Target, a DUF4142 domain-containing protein from Hymenobacter: MRLSSVHFAAVLLVALSACNTESRKDPVAEAKFQNEKRIGDANVTEKQERDALFLVTAASRSMLDMEISQIAQRKAASPDVKYLAQMIVGQHGTMQAALNQLANQKSIVLPKGLGADQAKTVGELTALNGAAFDRKYVEVLEDVHKASIDDFDDMSEDAYDGDIRTFATTYLPTLKTHRDAAEKLSDQLPK

Starting design, a 63-residue minibinder: MTEKEKFAEKVRSIGKDLDDKDNAERLARLFDASTQDQQNELFATLEGGDPAKKFFDHLPARR

Here is the predicted structure of the unmutated complex.
């Protein structure tokens, strides 16, 4: 196994250099790759791979939500959008701490930074000001939280690991509150 | 008990029943008197479901 892992890694690097360069640079893709490799070496089930993907995705989305909300605390034009950003920063901070502890307990690698598509989204948002910034910020938050809610809802029932299932159950109401707040502000903001 | 822990305990105590308008107003006064870091800590401490929603909805109505 250990000797095979060394030779396998060398072969994978050659195979990956042409087609997977972008995935090696992308923190989200790198985390997925490391978890898939570890799980494959341990001969574990597809359900455990699904669990790892859930935590990677949750971490990635929470990092985006945190990044754009820290920007919004400074740039938002509407006081209500600033309040939303404060709630996100506070509550995603609490969720991220729980997620990091859980991932460490389960030997699941999390992304070290935003993925490429997420970094593009941050750049597009940062280029906006005033009401245009506020509308885009709330739109991104709503879309990301809707996707998170779908995953957390599924994994609150279907996660293989009981602690991961409990994490999804625990934070689902928080994400729903954020989605609802973003949706309410989207309806109220100037068009 | 640290000052951070005392603040969090106060937030949890007030936040137990935010259908009570007196508690919602007490929490809003605490929020208004707080630094930005304390305001973020208030949201970090407040339970994320209904308590957070009720408090967030209360903030604009006061202003």
């Amino acid at each position: 196994m250990r000797l095979s892992s060394v030779h396998f890694a060398a072969v994978l690097l050659v195979a990956l250099s042409a087609c997977n360069t972008e995935s090696r640079k992308d923190p989200v893709a790198e985390a997925k790759f490391q978890n898939e490799k570890r799980i494959g070496d341990a001969n574990v089930t597809e359900k455990q791979e699904r669990d790892a993907l859930f935590l990677v995705t949750a971490a990635s989305r929470s990092m985006l939500d945190m990044e754009i909300s820290q920007i919004a605390q400074r740039k938002a034009a509407s006081p209500d959008v600033k309040y939303l950003a404060q709630m996100i920063v506070g509550q995603h901070g609490t969720m991220q701490a729980a997620l990091n502890q859980l991932a460490n307990q389960k030997s699941i690698v999390l992304p070290k930074g935003l993925g490429a598509d997420q970094a593009k989204t941050v750049g597009e948002l940062t280029a906006l000001n005033g009401a245009a910034f506020d509308r885009k910020y709330v739109e991104v938050l709503e879309d990301v939280h809707k996707a998170s809610i779908d995953d957390f809802d599924d994994m609150s029932e279907d996660a293989y690991d009981g602690d991961i299932r409990t994490f999804a159950t625990t934070y689902l109401p928080t994400l729903k509150t954020h989605r609802d707040a973003a949706e309410k502000l989207s309806d109220q903001l100037p068009k | 008990m640290t000052e951070k822990e005392k603040f969090a305990e106060k937030v949890r105590s007030i936040g137990k029943d935010l259908d009570d308008k007196d508690n919602a107003e007490r929490l809003a006064r605490l929020f208004d008197a707080s630094t930005q870091d304390q305001q973020n800590e208030l949201f970090a401490t407040l339970e994320g479901g209904d308590p957070a929603k009720k408090f967030f909805d209360h903030l604009p109505a006061r202003r």

The site lay across helical stretches of the target, roughly Gln73 to Thr94 and Pro173 to Gln188. Binder Phe56 rested on a hydrophobic patch formed by target Tyr83, Leu84, Met87 and Ala181, while binder Phe43 covered target Gln86 and Met87. Polar contacts bordered this core, including a salt bridge from binder Asp57 to target Lys184. All structures and outcomes here were computed, with predicted interfaces standing in for laboratory measurement.

Round 1 combined F31I, L59M and R63K, and was predicted to diminish binding sharply. Binder Phe31, Leu59 and Arg63 had all packed against target Tyr83, the arginine also hydrogen bonding to it. The variant could not be placed reliably on the target. Disturbing this cluster was a plausible cause, but no single change could be blamed. The starting design remained the parent, the best design so far.

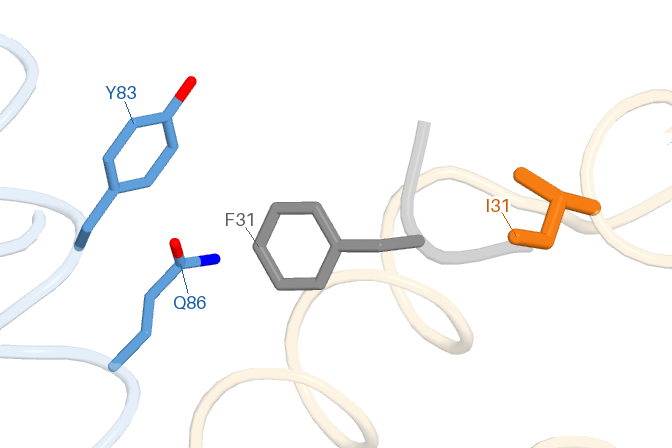
F31I near target Tyr83 and Gln86, overlaid on the parent's pose, with the old side chain gray, the new one orange and target residues blue. The close-ups each come from a single predicted structure, whose polar contacts are dashed; only those that persist from model to model count as bonds in the text.

In round 2, A52S underperformed badly in silico. Ala52, in binder helix 4, had only grazed target Met87, Gln91 and Thr177. Serine added just a hydroxyl, yet no dependable binding mode emerged, and the contacts did not explain why.

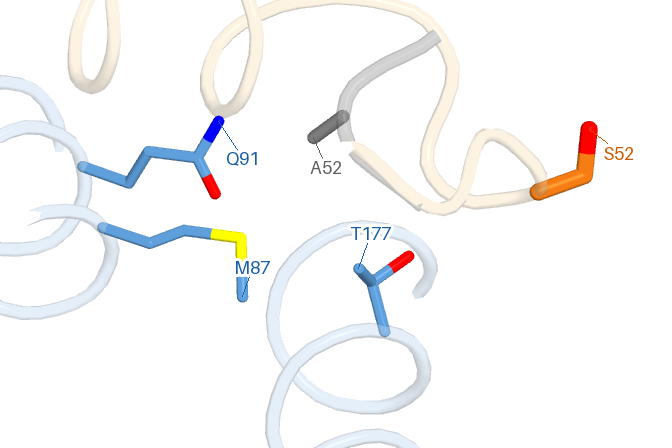
A52S overlaid on the parent's pose, with target Met87, Gln91 and Thr177.

Round 3 introduced E47F, which was predicted to be strongly deleterious. Glu47, in a binder loop, had scarcely reached target Gln91, and the variant's placement was uncertain. The loop may have been unable to accommodate a bulky ring in place of a flexible, charged side chain.

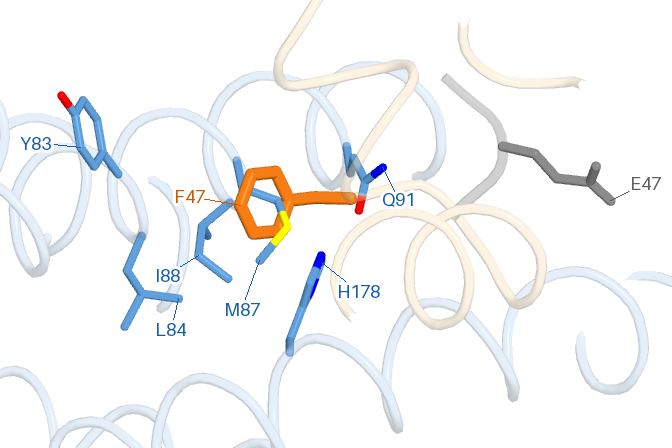
E47F overlaid on the parent's pose, with target residues including Met87, Ile88, Gln91 and His178.

With G48Q in round 4, the modelled interface deteriorated. Binder Gly48 had brushed target Gln91 and Thr174, whereas glutamine packed against target Tyr171 and Thr174 and hydrogen bonded to the latter. These gains did not account for the decline; perhaps the loop needed glycine's backbone freedom.

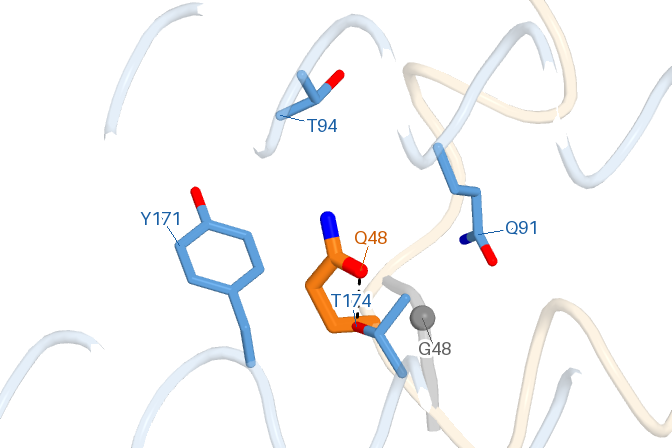
G48Q with target Gln91, Thr94, Tyr171 and Thr174.

The round 5 change, N40V, was predicted to boost binding. Asn40, in binder helix 3, had hydrogen bonded to target Gln73. Valine instead packed against target Gln86 and Val89, and binder Gln36 also gained contact with Gln86. Burying nonpolar surface was probably worth more here than a hydrogen bond that competed with water. This variant became the parent.

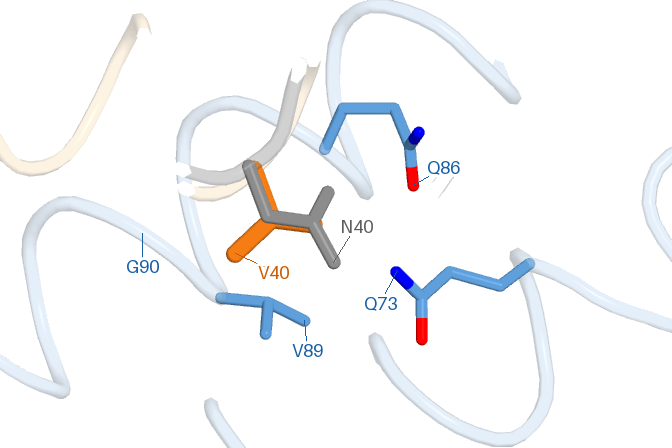
N40V with target Gln73, Gln86, Val89 and Gly90.

In round 6, L59Y underperformed the parent in silico. Both side chains lay against target Tyr83 from binder helix 4. Binder Phe43, Phe55 and Pro60 gained contacts with that tyrosine, while binder Gln36 lost its packing on target Gln86. The larger ring may have altered the fit, but the contacts gave no clear explanation. Leu59 stayed.

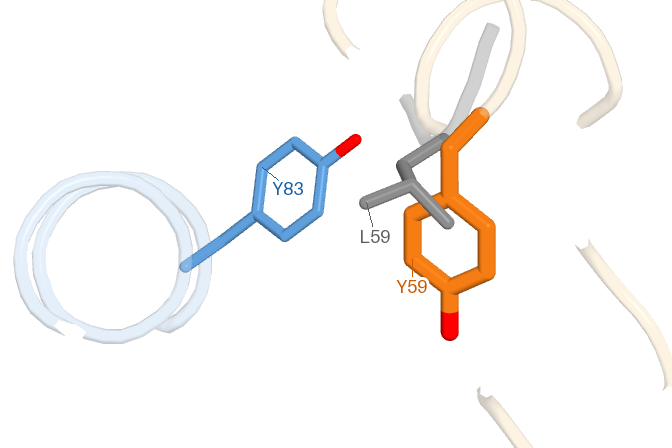
L59Y beside target Tyr83.

Round 7 brought F43W, and the modelled interface improved. Tryptophan, in binder helix 3, kept the packing against target Gln86 and Met87 and the backbone hydrogen bond to target Gln91. Elsewhere, binder Phe56 reached target Leu185, although binder Gln36 lost contacts. The broader indole probably covered the same surface more fully. Trp43 was carried forward with Val40.

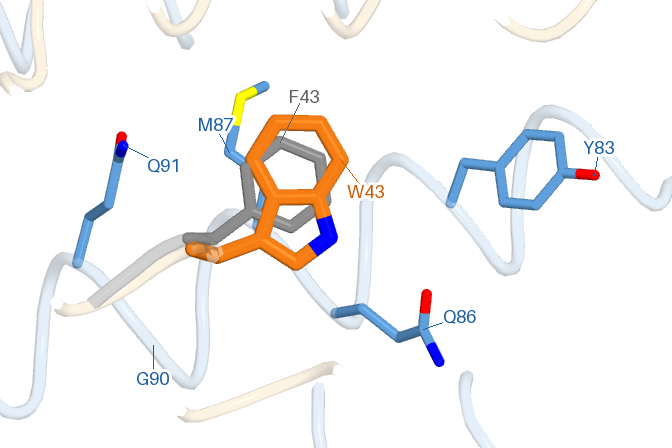
F43W with target Tyr83, Gln86, Met87, Gly90 and Gln91.

G49S, in round 8, was predicted to diminish binding greatly. Gly49 in the binder loop had made a backbone hydrogen bond to target Thr177. Serine lost it and leaned on target Pro173, and the backbone bond between binder Ala44 and target Thr94 also disappeared. Even a small side chain seemed to disturb the seating of the loop.

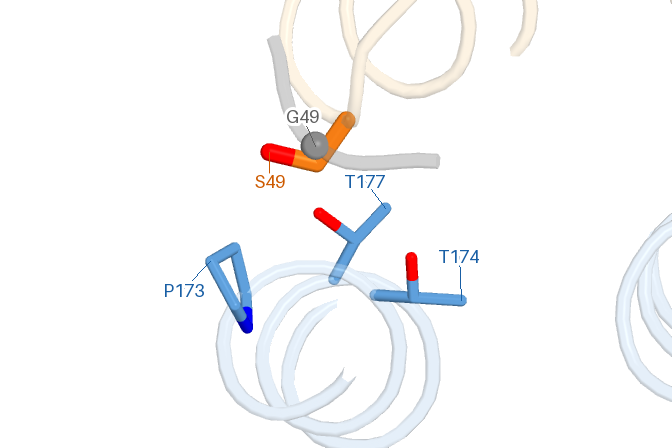
G49S with target Pro173, Thr174 and Thr177.

In round 9, V40A made the modelled interface deteriorate markedly. Binder Val40 had rested on target Val89, but alanine held no consistent contact. Together with round 5, this suggested that the position needed a nonpolar side chain large enough to bridge the gap.

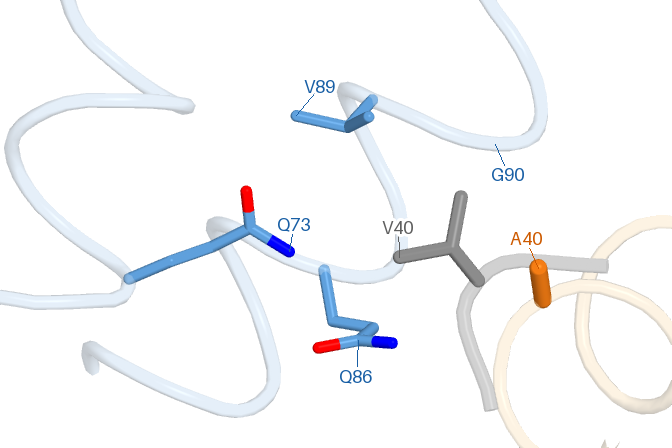
V40A with target Gln73, Gln86, Val89 and Gly90.

Round 10 tested G49N, which was predicted to be highly deleterious. Asparagine preserved glycine's backbone bond to target Thr177, but, like serine, it pressed on target Pro173 and cost binder Ala44 its bond to target Thr94. Binder Pro60 also left target Asp80. The problem common to both replacements was therefore more likely added bulk or lost flexibility than the Thr177 bond.

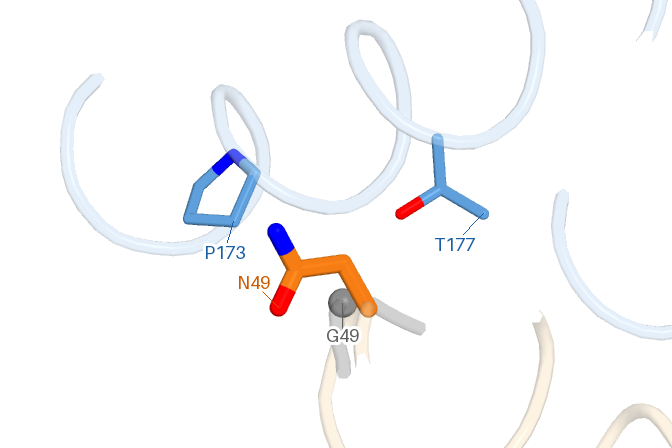
G49N with target Pro173 and Thr177.

In round 11, A44R underperformed by a wide margin in silico. Ala44, in binder helix 3, had sat against target Gly90 and made a backbone hydrogen bond to target Thr94, which arginine merely skimmed. The binder shifted, losing the bond from its Trp43 to target Gln91 and the contact of its Pro60 with target Asp80. A glycine lets helices approach closely, which probably left no room for arginine.

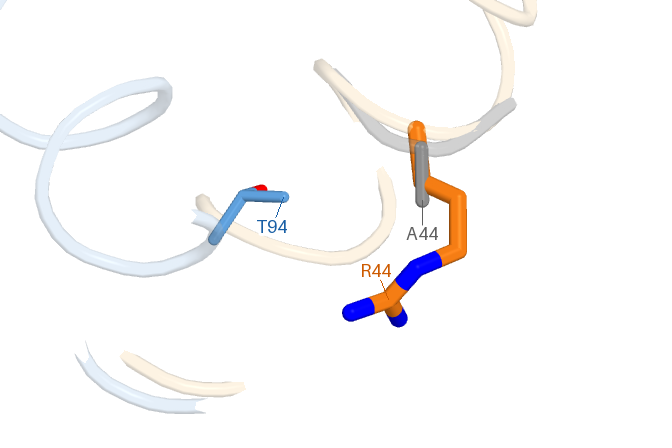
A44R near target Thr94, with the parent overlaid on the new pose.

Round 12 joined F31E, L46K and A52L, and predicted binding diminished steeply. Binder Phe31 had packed against target Tyr83 and Gln86, while binder Leu46 and Ala52 made only glancing contacts around target Gln91. No trustworthy complex was obtained. Replacing hydrophobic residues with charges or crowding position 52 could each have contributed, but the effects were inseparable.

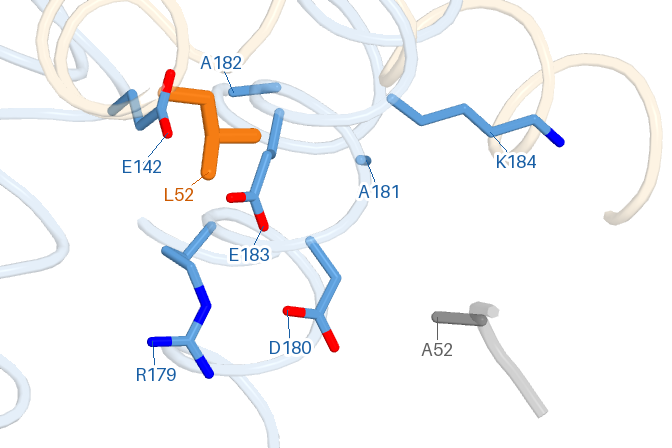
A52L overlaid on the parent's pose, with target Glu142 and Arg179 through Lys184.

With W43T in round 13, the modelled interface deteriorated severely. Binder Trp43 had covered target Gln86 and Met87, and without it the binder found no convincing position. Since phenylalanine had served and tryptophan had ranked higher, threonine was probably too small, and its branched side chain is also less suited to a helix.

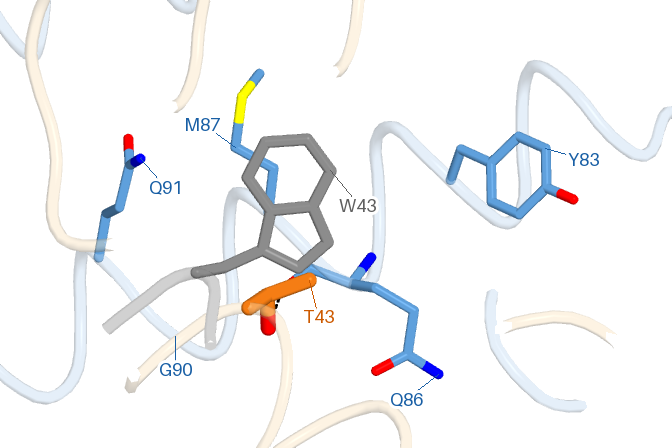
W43T with target Tyr83, Gln86, Met87, Gly90 and Gln91.

In round 14, P60M was predicted to be beneficial. Pro60, in the loop after binder helix 4, had touched target Asp80. Methionine kept that contact and extended to target Lys184 and Leu185, while binder Arg63 gained packing against target Pro79. The longer nonpolar reach apparently outweighed a new approach of like charges, binder Lys53 and target Lys184. Met60 entered the parent.

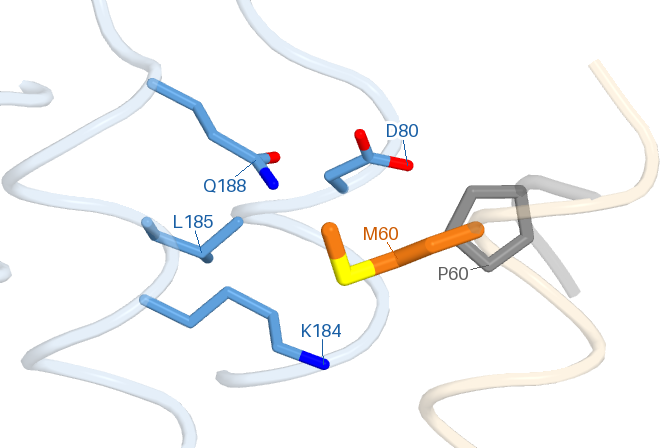
P60M with target Asp80, Lys184, Leu185 and Gln188.

Round 15 combined F31Y, A52S and D57E, and the variant outperformed the parent in silico. Binder Tyr31 retained ring packing on target Tyr83 and added a hydrogen bond to target Gln86. Binder Ser52 hydrogen bonded to target Gln91, which alanine had only grazed, and binder Glu57 maintained the salt bridge with target Lys184.

Elsewhere, binder Gly48 gained a backbone bond to target Thr177 and binder Lys53 no longer lay close to Lys184, though binder Ala44 lost its bond to target Thr94. All three changes were kept, and none could be credited individually. A52S alone had been strongly deleterious in the round 2 prediction, so its effect appeared to depend on the surrounding sequence.

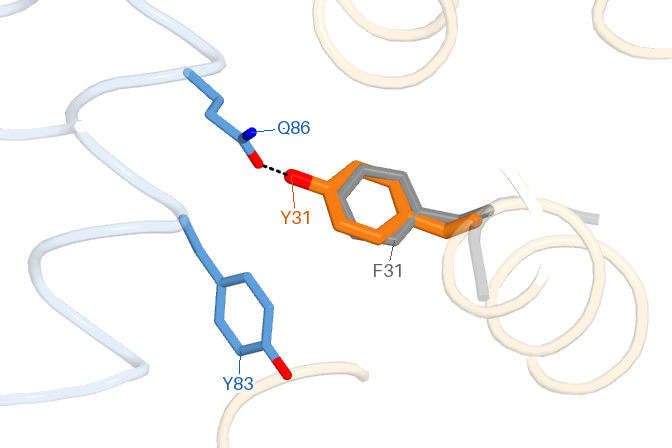
F31Y with target Tyr83 and Gln86.

The best design carried F31Y, N40V, F43W, A52S, D57E and P60M. It far outperformed the starting design in silico, and its interface was predicted with confidence.

Final sequence: MTEKEKFAEKVRSIGKDLDDKDNAERLARLYDASTQDQQVELWATLEGGDPSKKFFEHLMARR

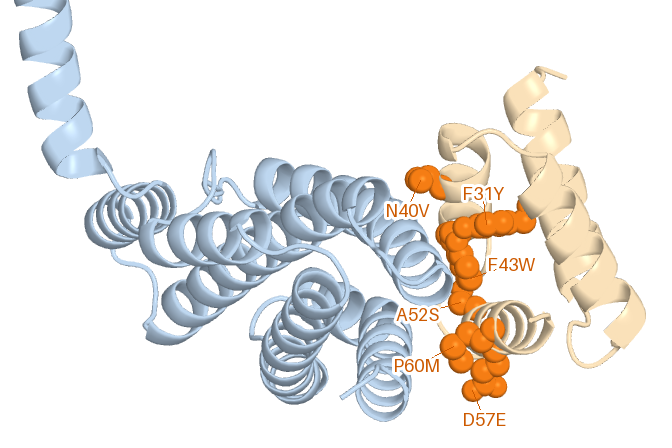
The final complex, with the target pale blue, the binder pale orange and side chains that differ from the start as orange spheres.

Against this target, the predictions favored a large aromatic core: tryptophan at binder position 43 over target Gln86 and Met87, alongside binder Phe56, which was never varied, on the hydrophobic patch. Around it they favored nonpolar side chains of suitable reach, with valine at 40 against target Val89, leucine rather than tyrosine at 59 against target Tyr83, and methionine at 60 against target Asp80 and Lys184. Binder Tyr31, Ser52 and Glu57 were favored as a set, offering polar partners to target Gln86, Gln91 and Lys184.

Where the chains came close, the predictions preferred small binder residues, namely alanine at 44 and glycine at 48 and 49. They disfavored added bulk at those positions, phenylalanine at 47, and smaller side chains at 40 or 43.